# Substitutions in a minibinder designed against a GyrI-like protein

Target, a GyrI-like domain-containing protein from Pseudomonadota: MQPTLYLVNHIVTNNFNDPDILQKFNRLWQESSHLFAGGNAVYGVYHNYRSDYKGDYTCSTATETVQEKADVLTPPETDYRIFPCTRETVPQTWQQIWQLEENGGLSRAYQADYEKYCADGSVEIHIGLKAQ

Starting design, a 94-residue minibinder: MSEYRRIVIDFLAEQLEKLGFPEEIAEKLREFMEARDFDPDSPFEVFSLVLEFFREQAKDPEYREDLETLIYYGIQYIWSLANRAKEKVEEARQ

Folding the sequences together gives this model.
């Protein structure tokens, strides 16, 4: 079952044509850095995709802990494929995801995908799948 | 070095400068990639080289924060650079 997420901050960007993308990601995670001190999982959520990774999307930081006045997101109830990794291996794990997508081994829905950063340093990348 | 590898390298160096990195970093990227054989039509190979370069440069505290942001939080942007470089090669082939 998908977690109920309380959104802390967000950016809207585009991997292909946003010249401010580095500044946006810097600010997003700097302004959210306090979340890592709480002993709870921290989420990076990719959602509001206009198309696929080439289009506009929103990246939000979030927690499972109730936040007063926060917007709430429950990721869609599609199937998800979970890719366990560590903070250090996040880049290689995304590379694996893209290889699978290009080879037809992963049929992504592009509704919501998320990275769950656990306090012990483990990470899970959850990729939303198209219905069969 | 092939014309197509040069197109990839020039594009990537230009993108680093557009992100606000100094010319010195862009020149280091050129040197790094010029020393290596890679398939200019493979975004996986280009992505891997850019990632390797960023990790090496992130050892310098001056650039660490920005490069680690790209490596760990902006990884999809790096993937987009690799695919955009391939598009530049395809445009050159007409």
């Amino acid at each position: 079952m998908q977690p109920t997420l309380y959104l802390v901050n967000h950016i809207v960007t585009n991997n292909f044509n946003d010249p401010d993308i580095l500044q946006k990601f810097n600010r997003l995670w700097q302004e959210s850095s306090h979340l890592f001190a709480g002993g709870n999982a921290v989420y990076g959520v990719y959602h509001n995709y206009r198309s696929d990774y080439k289009g506009d999307y929103t990246c939000s930081t979030a927690t499972e802990t109730v936040q007063e006045k926060a917007d709430v997101l429950t990721p869609p109830e599609t199937d998800y494929r979970i890719f366990p990794c560590t903070r250090e291996t996040v880049p290689q794990t995304w590379q694996q995801i893209w290889q699978l997508e290009e080879n037809g081994g992963l049929s992504r829905a592009y509704q919501a995908d998320y990275e769950k950063y656990c306090a012990d340093g483990s990470v899970e990348i959850h990729i939303g799948l198209k219905a069969q | 070095m092939s014309e197509y590898r040069r197109i990839v390298i020039d594009f990537l160096a230009e993108q680093l400068e557009k992100l606000g990195f100094p010319e010195e970093i862009a020149e280091k990227l050129r040197e790094f990639m010029e020393a290596r054989d890679f398939d200019p039509d493979s975004p996986f190979e280009v992505f891997s080289l850019v990632l390797e370069f960023f990790r090496e440069q992130a050892k310098d505290p001056e650039y660490r924060e920005d490069l680690e942001t790209l490596i760990y939080y902006g990884i999809q942007y790096i993937w987009s650079l690799a695919n955009r470089a391939k598009e530049k090669v395809e445009e050159a082939r007409q």

The site combined two helical stretches of the target. One presented I21, L22, F25, N26, W29 and Q30, and the other P91, Q92, W94, Q95, W98, Q99 and E102. Target loops added N15, F16, Y53, R87 and E88. The binder met this surface mainly through its helices 3, 4 and 5.

All structures were modelled, and each reported effect rests on a computed assessment of the interface, not a measurement. Each variant was made from and compared with the working design, the best up to that point. Residues belong to the binder unless marked as the target's.

## 1. I71R

I71, in helix 4, grazed target P91. Arginine there was predicted to impair binding severely. It came no more firmly against the proline, and R55 lost its hydrogen bonds to target E88 and Q92. A long, charged side chain may fit poorly beside this nonpolar ring.

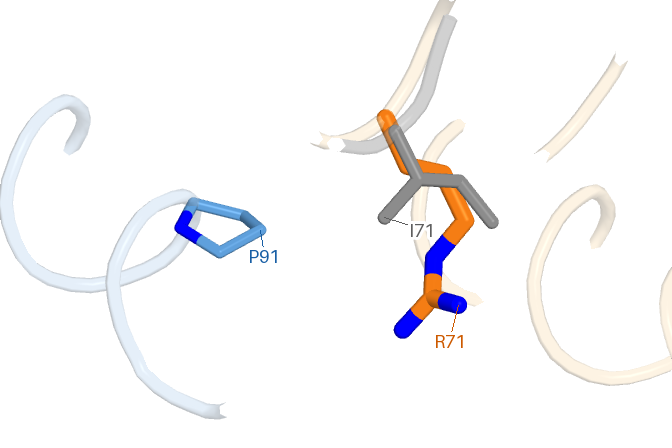
I71R beside target P91, with the old side chain gray, the new one orange and target residues blue. Throughout, dashed lines are the polar contacts of just the one model drawn; the text counts only contacts that most of the models share.

## 2. S80D

S80, in helix 5, lay against target N15 and F16 and hydrogen-bonded to the N15 backbone. The variant ranked far lower. Aspartate still bonded to target N15 but left F16, while W79 and N83 lost target Y53. Despite new contacts elsewhere, a larger, charged group probably disturbed the fit against these loops.

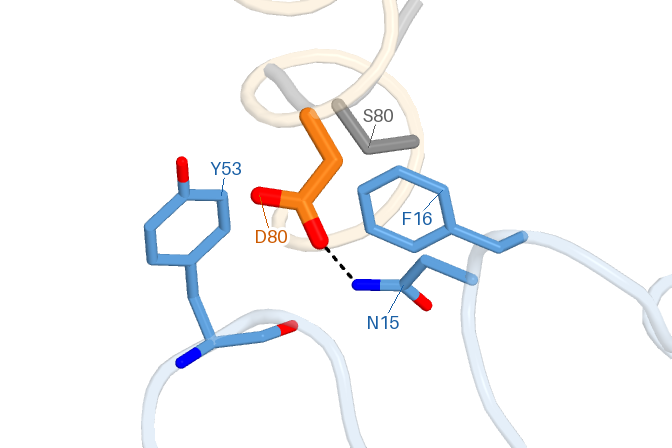
S80D with target N15, F16 and Y53.

## 3. L70F/Y72L

In helix 4, L70 touched target L22, and Y72 lay across target R87, E88 and P91. The pair underperformed badly in silico. F70 kept its partner, but L72 only brushed target R87, and T69 lost target L22 and F25. Losing the flat ring at 72 is a plausible cause, although crowding at 70 could also have contributed.

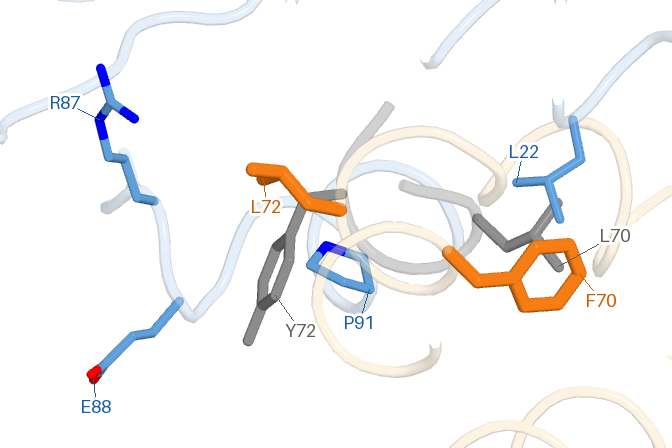
L70F/Y72L with target L22, R87, E88 and P91.

## 4. Y73H/W79Y/S80G

Y73, in helix 4, rested on target W29 and hydrogen-bonded to target R87. In helix 5, W79 contacted target Y53 and W98, and S80 met target N15 and F16. Together the substitutions were predicted to improve binding, and this variant became the working design.

H73 hydrogen-bonded to both target W29 and R87, Y79 kept its aromatic partners, and G80 made only light contact. Q76 reached target Y46, and the Y77 backbone bonded to target N15. Three smaller residues may have let the binder settle closer, but none could be credited individually.

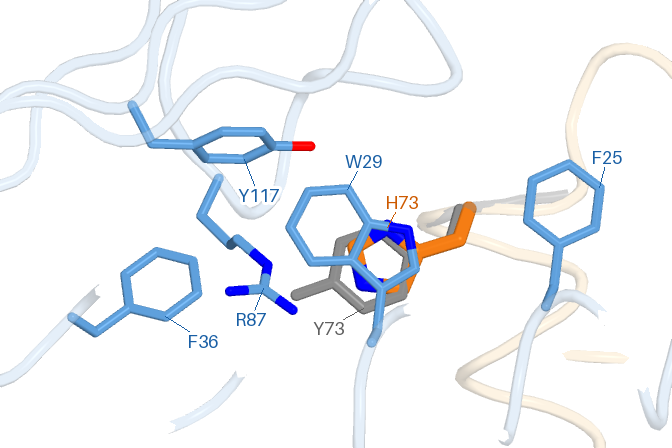
Y73H with target F25, W29, F36, R87 and Y117.

## 5. F21D/I71L

F21, in a loop, contacted target L22, while I71 sat at the edge of target P91. This combination ranked much lower. L71 made the same faint contact, but D21 had no lasting partner, and D66 and T69 also lost target L22. Replacing an aromatic ring with a charge beside that leucine seems the likelier cause, though it was not isolated.

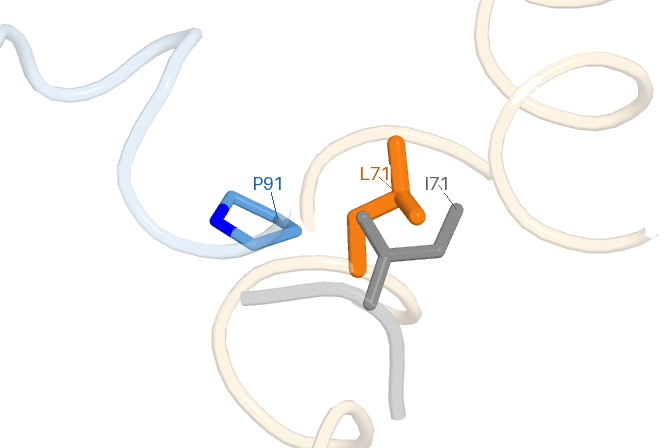
I71L beside target P91.

## 6. F47Y/G74A

F47, in helix 3, lay against target Q95 and W98. G74, in the loop between helices 4 and 5, skimmed target F25. The pair outperformed the working design in silico and was carried forward.

Y47 kept the ring contacts and added a hydrogen bond to the backbone of target P91, while A74 sat more fully against target F25. The H73 backbone also bonded to target Y46. The added hydroxyl may have satisfied a backbone carbonyl and the methyl filled a small gap, but their contributions were not separated.

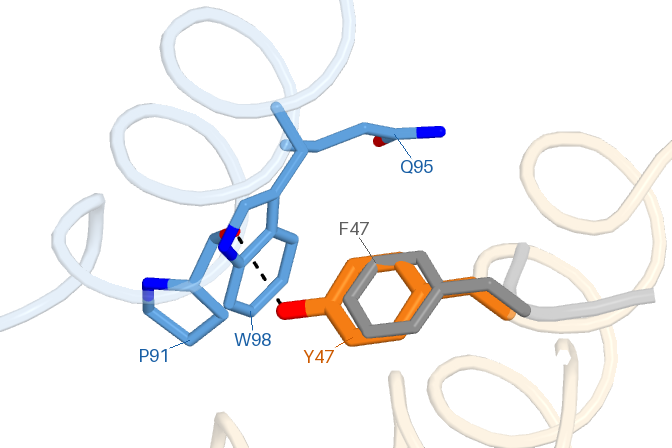
F47Y with target P91, Q95 and W98.

## 7. E3R

E3, in helix 1, had no persistent contact with the target. Reversing its charge was predicted to be harmless, and the working design stayed unchanged. Arginine found no partner either, as expected away from the interface.

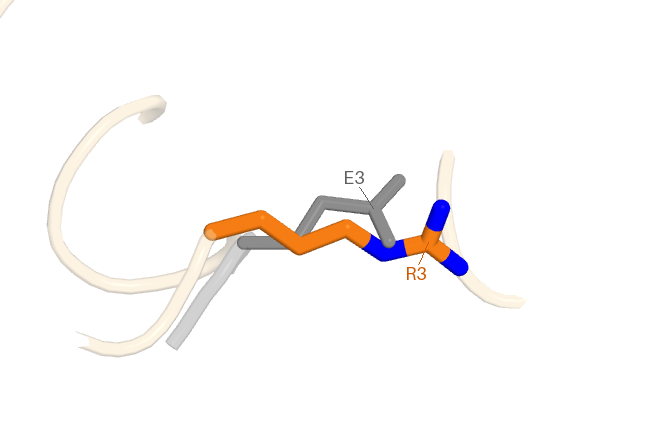
E3R, with no target residue close enough to be drawn.

## 8. R55L/E65Q

R55, in helix 3, hydrogen-bonded to target Q92, and E65, in helix 4, to target Q30. The variant ranked about level and was not kept. Both bonds disappeared, as did the one from H73 to target W29. These bonds probably contributed little, as is common where water competes for polar groups.

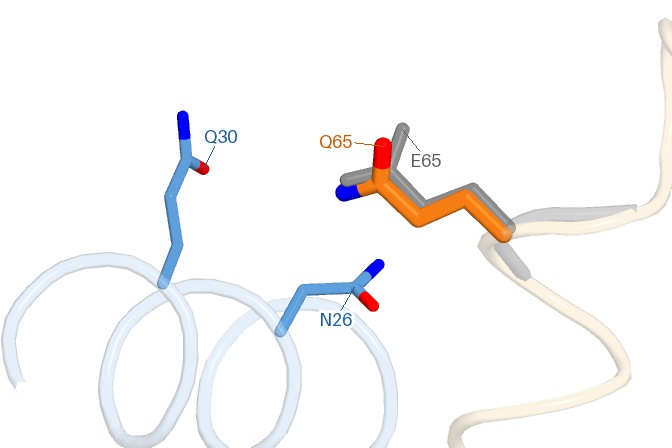
E65Q with target N26 and Q30.

## 9. D66E/Y72H/I75V

D66, in helix 4, touched target L22 and bonded to target N26. Y72 covered target R87, E88 and P91, and I75, at the start of helix 5, met target V90, P91, W94 and W98. Predicted binding hardly changed, and the substitutions were dropped. E66 lost the hydrogen bond, H72 made only glancing contacts, and V75 kept all but target V90. The contacts did not explain why so many losses were tolerated.

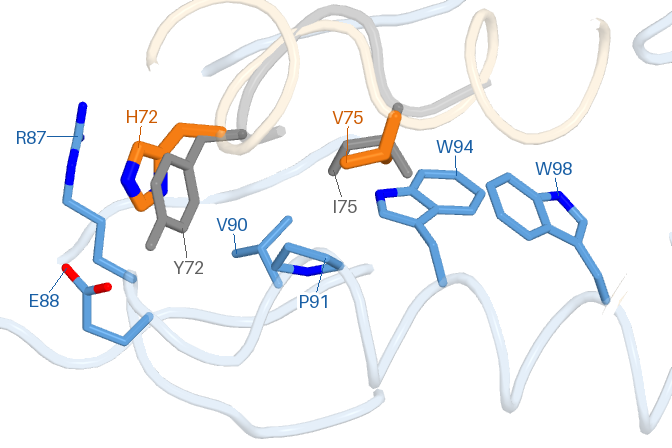
Y72H and I75V with target R87, E88, V90, P91, W94 and W98.

## 10. Y72F

Besides its ring contacts, Y72 hydrogen-bonded to target E88. Removing the hydroxyl made no appreciable difference in silico, so tyrosine stayed. F72 lost that bond and target R87 but still lay against target E88 and P91, suggesting that the hydroxyl was dispensable.

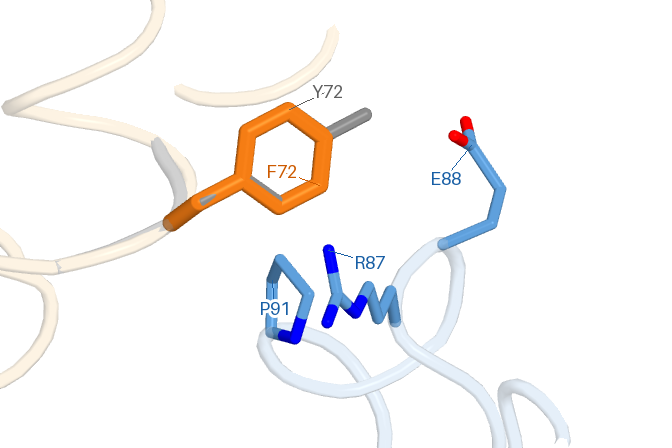
Y72F with target R87, E88 and P91.

## 11. L19H

L19, in helix 1, lightly touched target P19, I21, L22 and Q23. Histidine was predicted to be harmful. It settled against target P19, while D66 lost target L22 and N26, and T69 lost target L22. A more polar ring beside this largely hydrophobic patch may have shifted the neighboring helix 4.

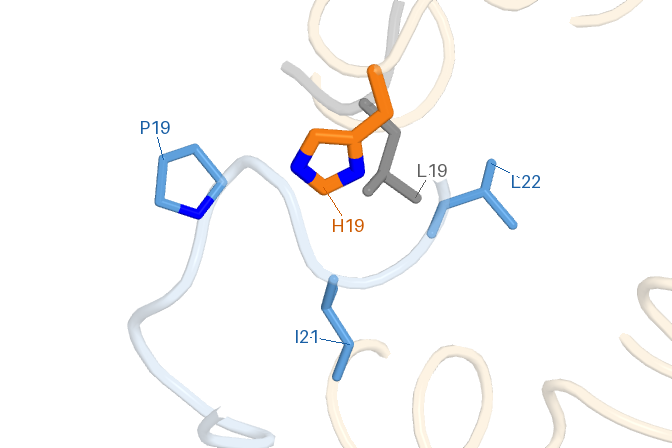
L19H with target P19, I21 and L22.

## 12. R55H

R55 supplied a hydrogen bond to target Q92. With histidine the design ranked about the same, and arginine was retained. The shorter side chain made no steady contact, which, as in variant 8, suggested that this bond was optional.

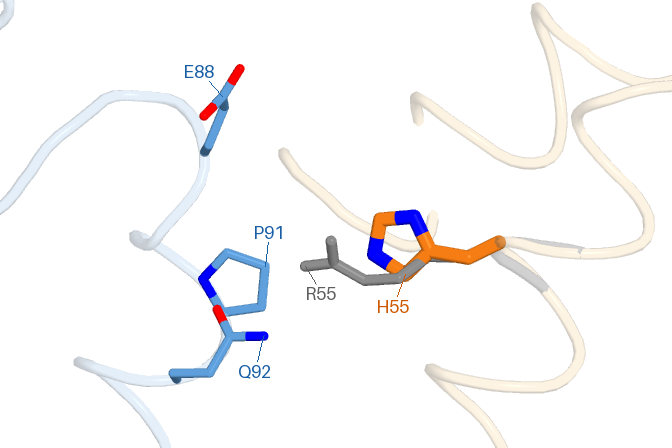
R55H with target E88, P91 and Q92.

## 13. A74P/Q76M

A74 rested against target F25, and Q76, in helix 5, against target Y46 and W98. The pair was predicted to impair binding greatly. P74 kept its contact, M76 exchanged target W98 for W94 and bonded to target N15 through its backbone, and I75 lost target P91. Proline may have strained the loop, or methionine may have suited a partly polar pocket poorly; the variant did not distinguish these.

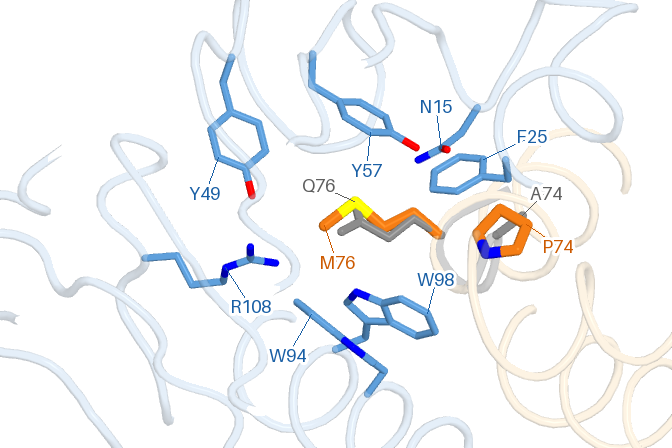
A74P/Q76M with target N15, F25, Y49, Y57, W94, W98 and R108.

## 14. I75P

I75 contacted target V90, P91, W94 and W98. Proline was predicted to be helpful and entered the working design. P75 kept only target P91 and W94, and Y77 lost its backbone bond to target N15, but Q76 gained contact with N15 and a hydrogen bond to target Y57. Proline often suits the first turn of a helix, and here it may have fixed the backbone in a way that positioned Q76.

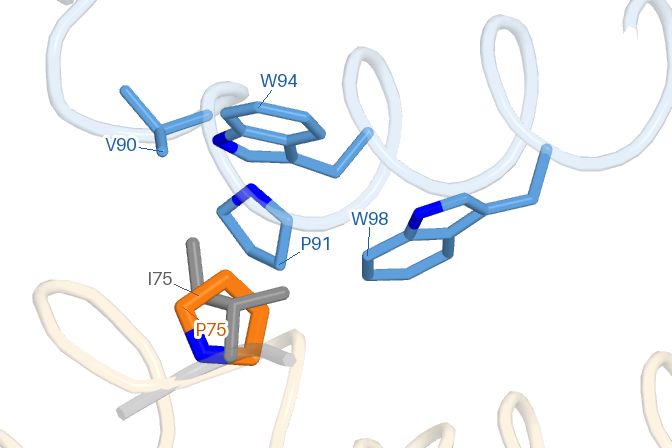
I75P with target V90, P91, W94 and W98.

## 15. F44L

F44, in helix 3, lay against target W98, Q99 and E102, with a backbone hydrogen bond to target Q95. Leucine left the ranking essentially unchanged and was not adopted. It kept all of these except target W98, although S48 lost its bond to target Q95. An aromatic ring appeared unnecessary here.

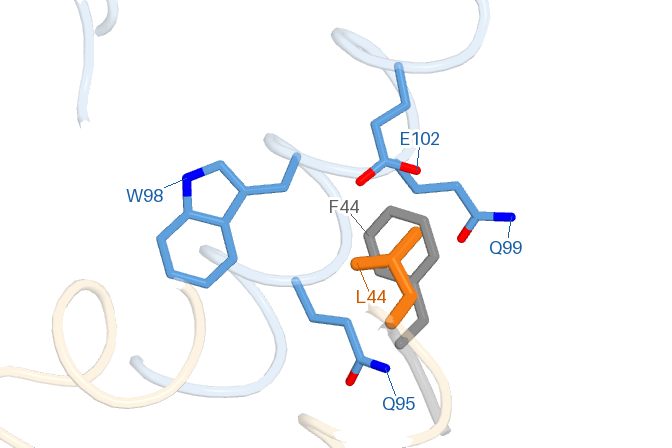
F44L with target Q95, W98, Q99 and E102.

## 16. L19I/F44L/Y79A

L19 bordered target P19, I21 and L22, F44 lay against target W98, Q99 and E102, and Y79 spanned target Y53 and W98. This variant ranked far below the working design. I19 contacted target I21, L44 only target Q95, and A79 only target W98. Y47 and P75 lost contacts as well. Since F44L alone was neutral, a gap left at 79 was a plausible cause, though L19I or the combination could have been responsible.

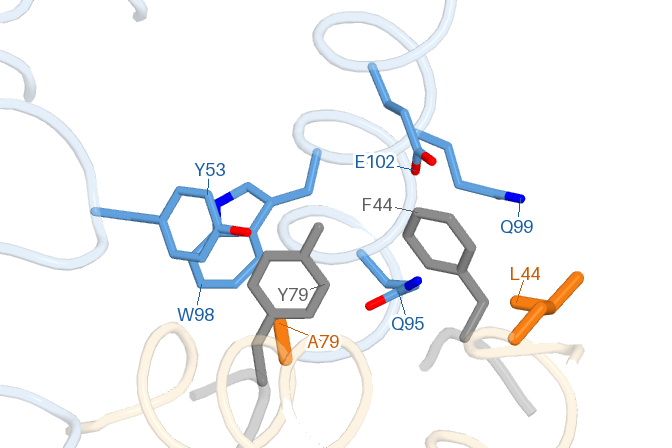
F44L and Y79A with target Y53, Q95, W98, Q99 and E102.

## 17. Y47Q/I71Q/E87V

Y47 touched target P91, Q95 and W98 and bonded to the P91 backbone. I71 now sat against target P91, and E87, in helix 5, grazed target F16 and K54. The variant underperformed in silico. Q47 lost target P91, Q71 only brushed it, and V87 had no steady partner. Weaker nonpolar cover of that proline may explain the result, but no substitution was isolated.

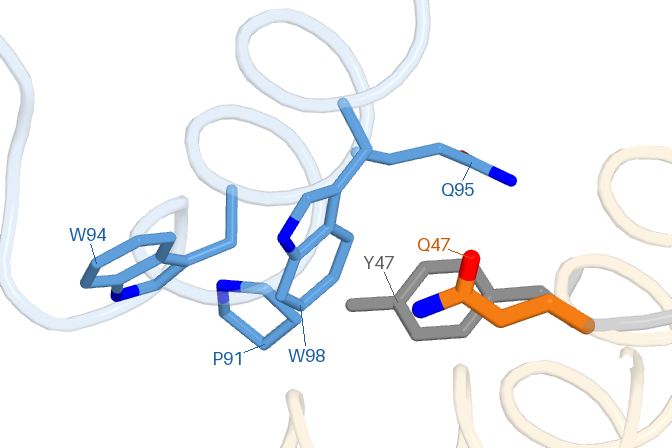
Y47Q with target P91, W94, Q95 and W98.

## 18. I71F

I71 had target P91 as its only partner. Phenylalanine was predicted to be harmless but offered no gain, so isoleucine stayed. The contact was preserved, suggesting that charge rather than bulk had been the difficulty with arginine in variant 1.

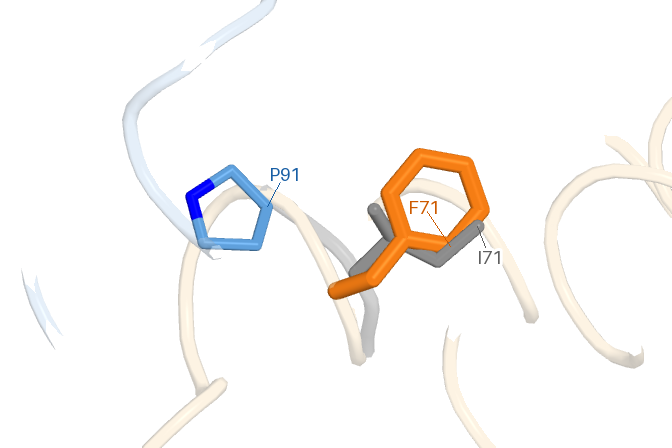
I71F beside target P91.

## 19. F44K/Y79I/N83I

F44 contacted target Q95, W98, Q99 and E102, and Y79 target Y53 and W98. N83, in helix 5, hydrogen-bonded to target Y53. The variant ranked on a par with the working design and was not kept. K44 touched only target Q99, but I79 met target W94 and W98, and I83 met target F16, Y53 and W98. New hydrophobic contacts may have offset the losses, which included those of Q76 with target N15 and Y46.

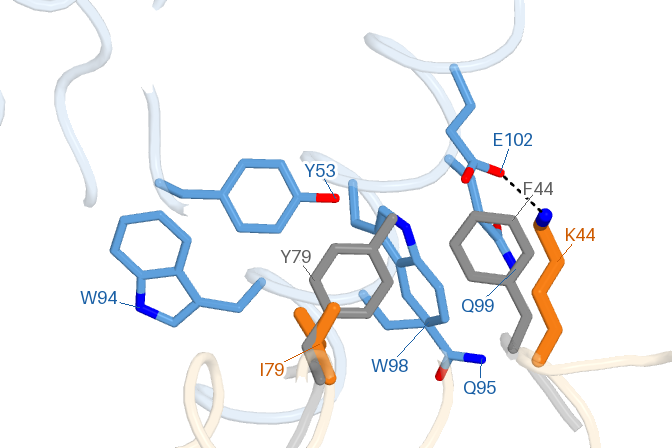
F44K and Y79I with target Y53, W94, Q95, W98, Q99 and E102.

## Final design

Variant 14 was the best overall. It carried F47Y/Y73H/G74A/I75P/W79Y/S80G, ranked far above the starting design and had a confidently predicted interface.

Final sequence: MSEYRRIVIDFLAEQLEKLGFPEEIAEKLREFMEARDFDPDSPFEVYSLVLEFFREQAKDPEYREDLETLIYHAPQYIYGLANRAKEKVEEARQ

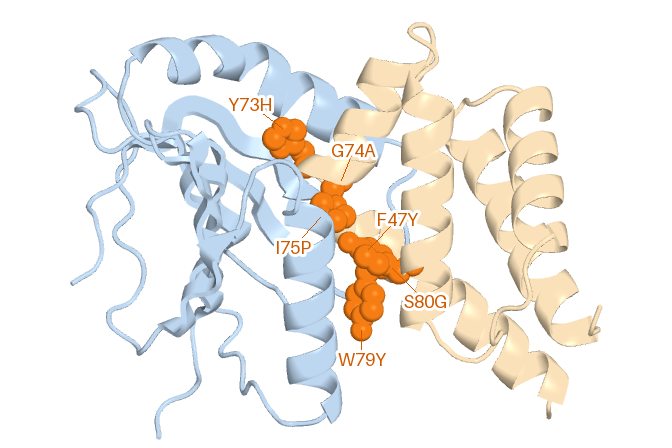
The final complex, with the target pale blue, the binder pale orange and side chains that differ from the start as orange spheres.

## What the predictions favor

The predictions favored a close fit where helix 4 turns into helix 5. The best design had histidine at 73 against target W29, alanine at 74 against target F25, proline at 75 against target P91 and W94, and glutamine at 76 bonding to target Y57. Only the proline was shown to help on its own. Tyrosine at 47, introduced with A74, combined ring contacts with a bond to the target P91 backbone.

Hydrophobic cover appeared important around target L22, supplied by L19, F21 and L70, and at target P91, where isoleucine or phenylalanine served at 71. Position 72 accepted each aromatic ring tried. The results also pointed to a sizeable side chain at 79, facing target W98, and a small, uncharged one at 80. Positions 3, 44, 55 and 65 were permissive, and several individual hydrogen bonds seemed expendable.

The predictions argued most directly against arginine at 71, aspartate at 80 and histidine at 19. F21D, L70F/Y72L, A74P/Q76M, Y79A and Y47Q/I71Q also warrant caution, although they were tested only in combinations.